Mutating a minibinder against a PepSY-like protein from Niabella

The starting design is a 94-residue minibinder that lays its first helix across the target and pairs its first strand with a target strand. The target is a beta-lactamase-inhibitor-like, PepSY-like protein from Niabella, or possibly one domain of it. All structures and binding effects here are computed, not measured.

Target sequence: MKKLAGIIAVFVSLSAAAVNSNPVVNEKVQKTFEMVFANAQHVTWRSEKDNNEASFSINNIRVRAVIDNSGQLVRTIRYYGEENLPASIRYGLKKKFDKEEISSVSELSANDQVVYYITLKDKTHLLNLVVNAGGNIVSLKKYKRGDL

Starting design: SEAELRFELSIGVFATIDDTIDEVFEEKGNNDVEFEVKLNDGNLRILVKNVKADIDAEELRKILKRRIEEFFAKLGIKVPSYLLKKLEVKLERA

On the binder's helix, Phe7, Ile11, Phe14 and Ala15 cover a largely nonpolar target surface that includes Ile89, Phe97, Ile137 and Leu140. Binder Asp18 and Asp22 form salt bridges with target Lys142. Along the binder's strand, Phe35, Val37 and Leu39 make backbone hydrogen bonds to target Lys142, Leu140 and Val138, respectively.

1. Problem: Does I11V with L39K strengthen the starting design's hold on the target? Solution: No, predicted binding gets far weaker, and the starting design stays. Binder Ile11 originally rests against target Gly92, Lys96, Phe97 and Ile137, and binder Leu39 against target Val138. The variant cannot be placed reliably. Shrinking one nonpolar side chain or charging the other could be responsible.

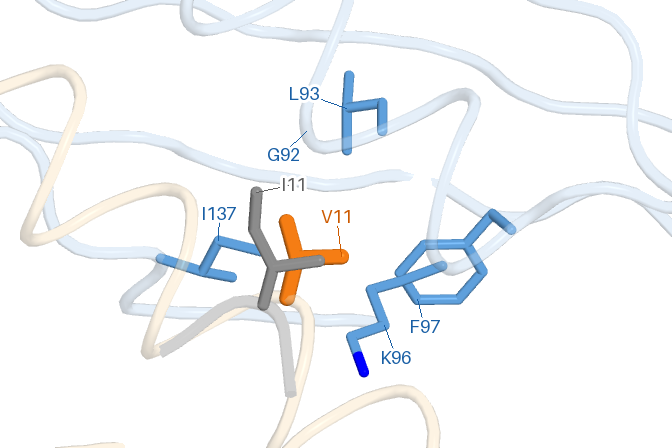
I11V is overlaid on the earlier pose, with the old side chain gray, the new one orange, and target residues, including Lys96, Phe97 and Ile137, blue. Here and below, any dashes link polar atoms that lie close in one sampled model; the text goes by what most predictions agree on, which may be fewer bonds.

2. Problem: Is the R6Q, E34D variant going to bind the target worse? Solution: Yes, far worse in the prediction, so it is dropped. Binder Arg6 only grazes target Asn136, while binder Glu34 lies against target Tyr143 and hydrogen-bonds to the Lys144 backbone. The shorter aspartate may not reach, but there is no dependable pose to confirm this.

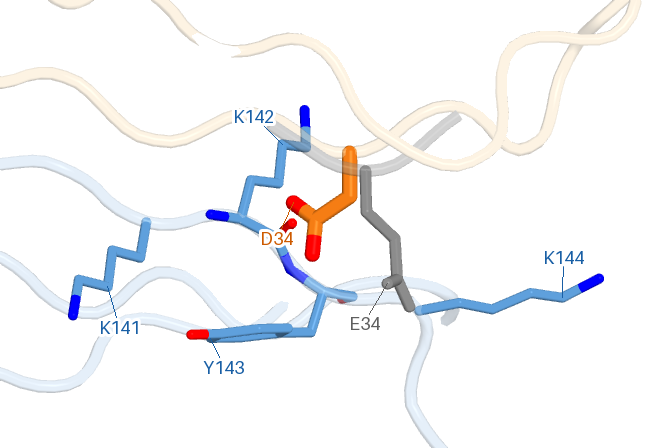
E34D is overlaid on the earlier pose beside target Tyr143 and Lys144.

3. Problem: Is binding preserved in the F7K, F71Y variant? Solution: It is predicted to be preserved and greatly improved, making this the best design so far. Binder Phe7 touches target Ile89, Val131, Gly135 and Ile137; lysine keeps the Gly135 contact and hydrogen-bonds to target Ser88. On the binder's second helix, residue 71 only brushes target Lys96 either way, while binder Leu39 loses its packing against target Val138. A polar tip may suit position 7, though this pair alone cannot assign the credit.

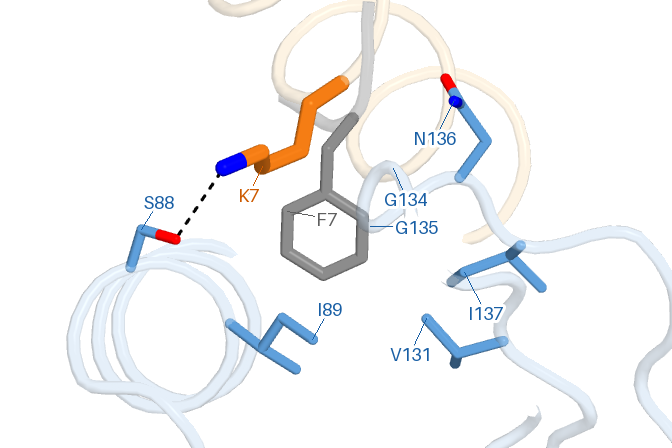
F7K is shown with target Ser88, Ile89, Gly135 and Ile137.

4. Problem: If the best design so far acquires N31D and F35Y, which way does binding move? Solution: Probably nowhere; the prediction stays flat and neither is kept. Binder loop residue 31 remains at the fringe of target His125. Binder Tyr35 retains phenylalanine's contacts with target Leu140 and Lys142, including the backbone bond, suggesting room for the hydroxyl.

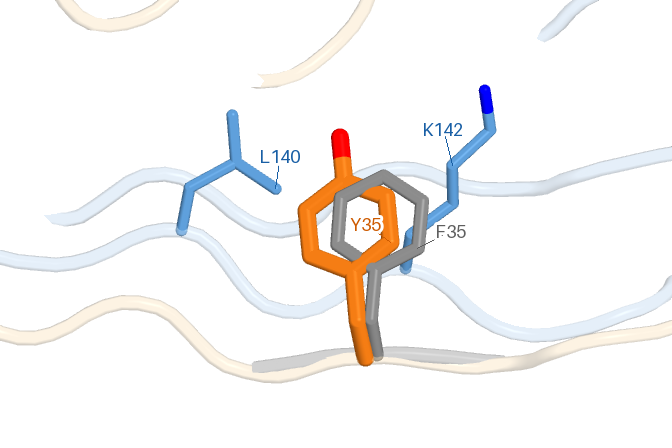
F35Y is shown with target Leu140 and Lys142.

5. Problem: Can you tell whether S10T with E26D improves or worsens binding? Solution: Neither; the computed effect is neutral, and the pair is set aside. Binder Ser10 touches target Asn136 and hydrogen-bonds to the Ile137 backbone, whereas threonine simply leans on Ile137. New contacts from binder Arg6 and Lys7 to target Asn136 and Gly134 may compensate. Binder residue 26 makes no lasting contact.

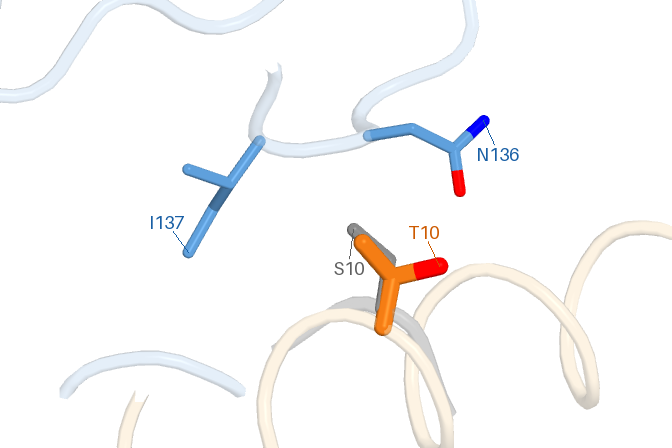
S10T is shown with target Asn136 and Ile137.

6. Problem: Does S10T with Y71F strengthen the binder's hold? Solution: No, predicted binding stays roughly where it was, and nothing is carried forward. Threonine again trades a hydrogen bond for packing against target Ile137, and binder residue 71 still skims target Lys96. Since restoring Phe71 seems to cost little, F7K is the likelier source of the gain in trial 3.

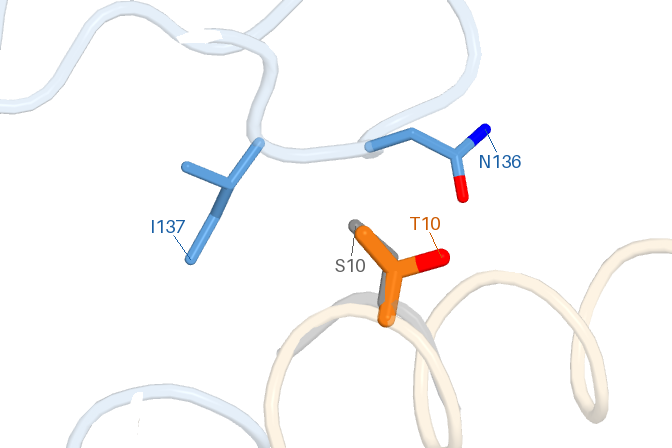
S10T appears beside target Asn136 and Ile137.

7. Problem: Is the K7H, V33H variant going to bind worse? Solution: No, it is modelled to bind about equally and is not adopted. Binder His7 hydrogen-bonds to the backbones of target Ser88 and Gly135, touches Ile89, and bonds through its own backbone to Asn136. Binder His33 makes a backbone hydrogen bond to target His125, which valine scarcely reaches. These added contacts bring no evident benefit.

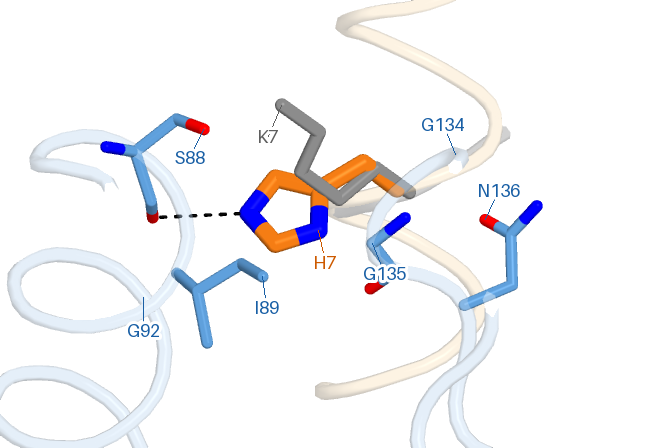
K7H is shown with target Ser88, Ile89, Gly135 and Asn136.

8. Problem: Is binding preserved with A15S and D18W? Solution: No, predicted binding is sharply reduced, and both are discarded. Binder Ser15 keeps alanine's contact with target Phe97 but loses Lys96. Binder Trp18 spreads over target Phe97, Glu100, Leu127 and Lys142, giving up aspartate's salt bridge to Lys142. Binder Glu34 also loses its bond to target Lys144. A bulky ring may sit poorly between charged residues, although serine could share the blame.

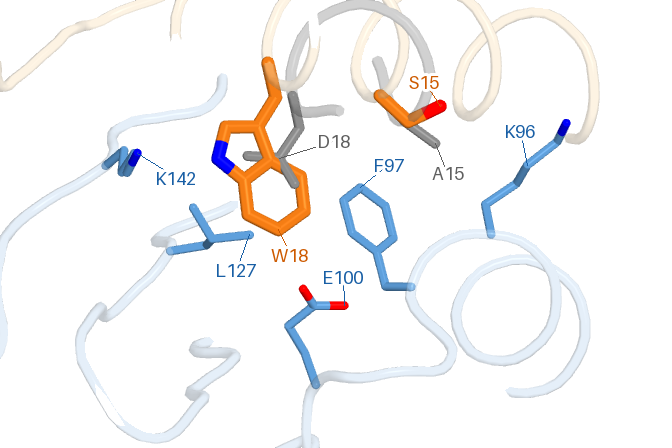
D18W and A15S are shown with target Lys96, Phe97, Glu100 and Lys142.

9. Problem: Suppose the best design so far acquires K7N and F14W; where does binding go? Solution: Steeply downward, the prediction says, so neither stays. Binder Asn7, perhaps too short, loses lysine's hold on target Ser88 and Gly135. Binder Trp14 covers target Ile137 through Leu140 as phenylalanine does, adding a hydrogen bond to the Ile137 backbone. The visible loss is at position 7, but the larger ring may also carry a cost.

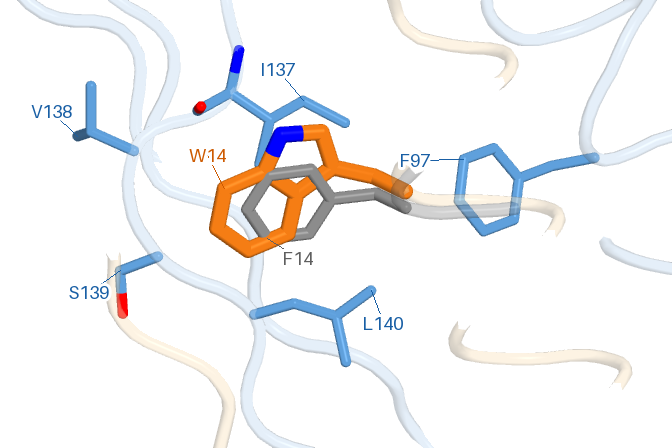
F14W is shown with target Phe97 and Ile137 through Leu140.

10. Problem: Does S10K with L39K improve or worsen binding? Solution: It greatly worsens predicted binding and is rejected. Beforehand, binder Ser10 and Leu39 hydrogen-bond to the backbone at target Ile137 and Val138; afterward, no trustworthy pose emerges. Both L39K variants fare this way, hinting that lysine disturbs the strand pairing, though neither tests it alone.

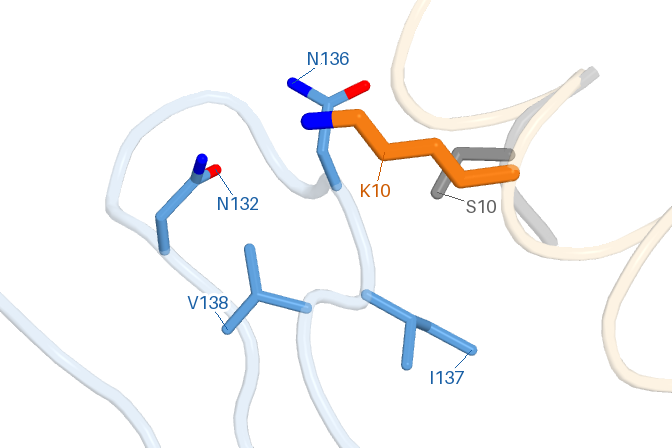
S10K is overlaid on the earlier pose near target Asn136, Ile137 and Val138.

11. Problem: Do K7R and R45F strengthen the binder's hold? Solution: Yes, predicted binding strengthens, and this becomes the best design so far. Binder Arg7 gives up lysine's hydrogen bond to target Ser88 but lies against Ser88 and Gly135, bonds to the Gly134 backbone, and bonds through its own backbone to Asn136. Binder Ile11 also reaches target Leu93. Arginine's broad hydrogen-bonding tip plausibly suits this target loop. Residue 45, on the binder's second strand, has no stable target contact either way but could act indirectly.

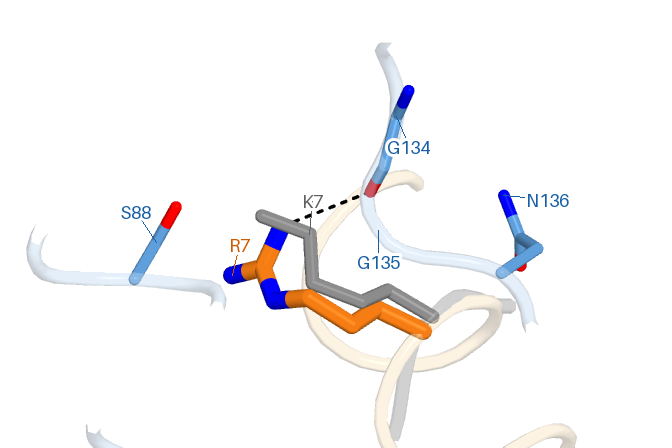
K7R is shown with target Ser88, Gly134, Gly135 and Asn136.

12. Problem: Is the S10L, D18F variant going to bind worse? Solution: Yes, it is expected to bind worse and is dropped. Binder Leu10 still touches target Asn136 but lacks serine's bond to Ile137. Binder Phe18 meets the same target residues as tryptophan in trial 8, again without the salt bridge, and binder Ile11 loses target Leu93. Either missing polar interaction could explain the decline.

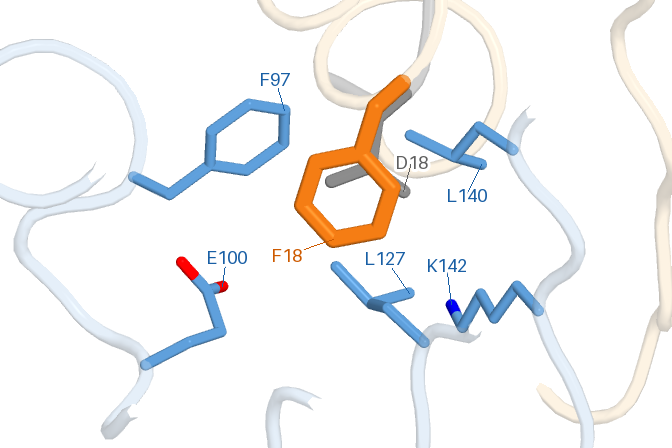
D18F is shown with target Phe97, Glu100, Leu127 and Lys142.

13. Problem: Is binding preserved with E27K and A73E? Solution: Yes, it is essentially preserved in the prediction, and the best design so far stands. Neither binder helix position engages the target consistently before or after, which probably explains why the charge changes matter little.

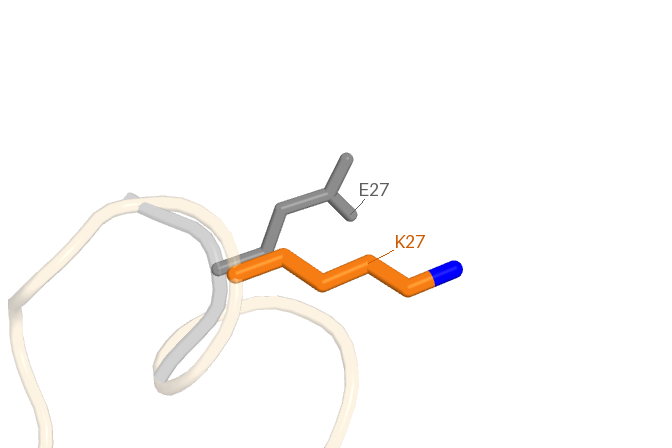
E27K is shown with no target residue near enough to draw.

14. Problem: If A15F and Y71Q are introduced, which way does binding move? Solution: Probably nowhere; computed binding is level, and neither is retained. Binder Phe15 meets target Lys96 and Phe97 just as alanine does, so the bulk seems tolerated without reward. Binder Gln71 loses only a glancing contact with target Lys96.

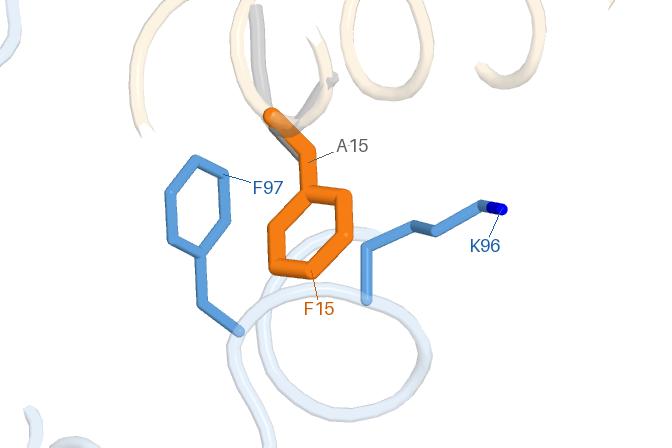
A15F is shown with target Lys96 and Phe97.

15. Problem: Can you tell whether D18K with D56S improves or worsens binding? Solution: Neither; it is predicted to be neutral and is not kept. Binder Lys18 stays against target Phe97, adds Leu127, and swaps the salt bridge with Lys142 for one with Glu100, whose like charge sits close to the original aspartate. One bridge apparently substitutes for the other. Binder loop residue 56 has no persistent contact in either form.

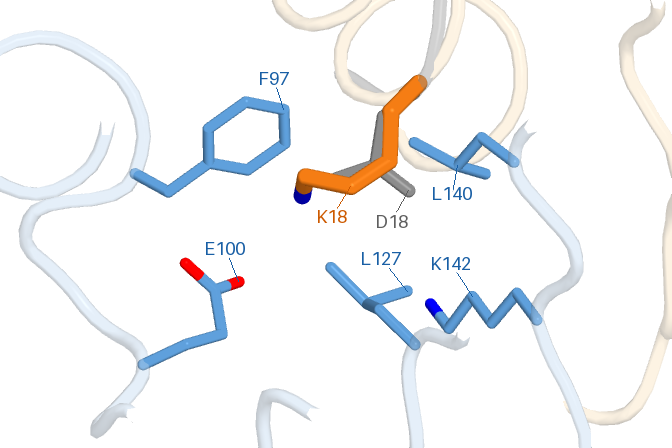
D18K is shown with target Phe97, Glu100, Leu127 and Lys142.

The best design overall comes from trial 11. It differs from the start by F7R, R45F and F71Y and is predicted to bind far better, with a confidently modelled interface.

Final design: SEAELRRELSIGVFATIDDTIDEVFEEKGNNDVEFEVKLNDGNLFILVKNVKADIDAEELRKILKRRIEEYFAKLGIKVPSYLLKKLEVKLERA

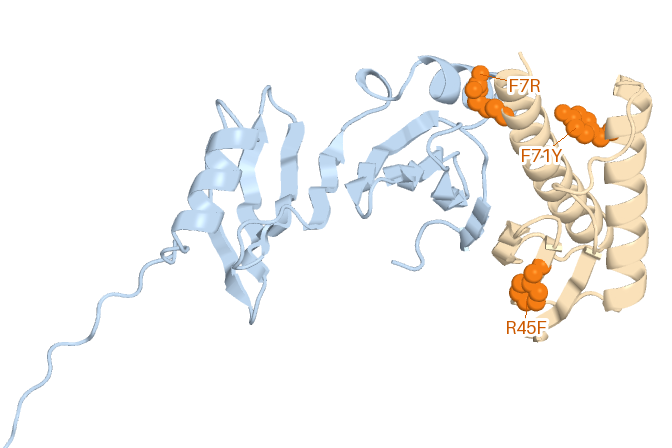
The final complex has the target in pale blue and the binder in pale orange, with orange spheres marking side chains that differ from the start.

The predictions favor a polar side chain at binder position 7 that reaches target Ser88 and the loop around Gly135, with arginine in the best variant. They favor retaining the binder's nonpolar Ile11 and Phe14, a small hydroxyl-bearing residue at 10, and a charge of either sign at 18, between target Glu100 and Lys142. The best design also keeps the salt bridge from binder Asp22 and the paired strand running from Glu34 to Leu39.

Among binder mutations, the predictions disfavor variants with lysine at 39, aromatic rings at 18, lysine or leucine at 10, shorter side chains at 11 or 34, or Asn7 together with Trp14. Because every mutation comes with a partner, these cautions are firmer for the pairs than for any single residue.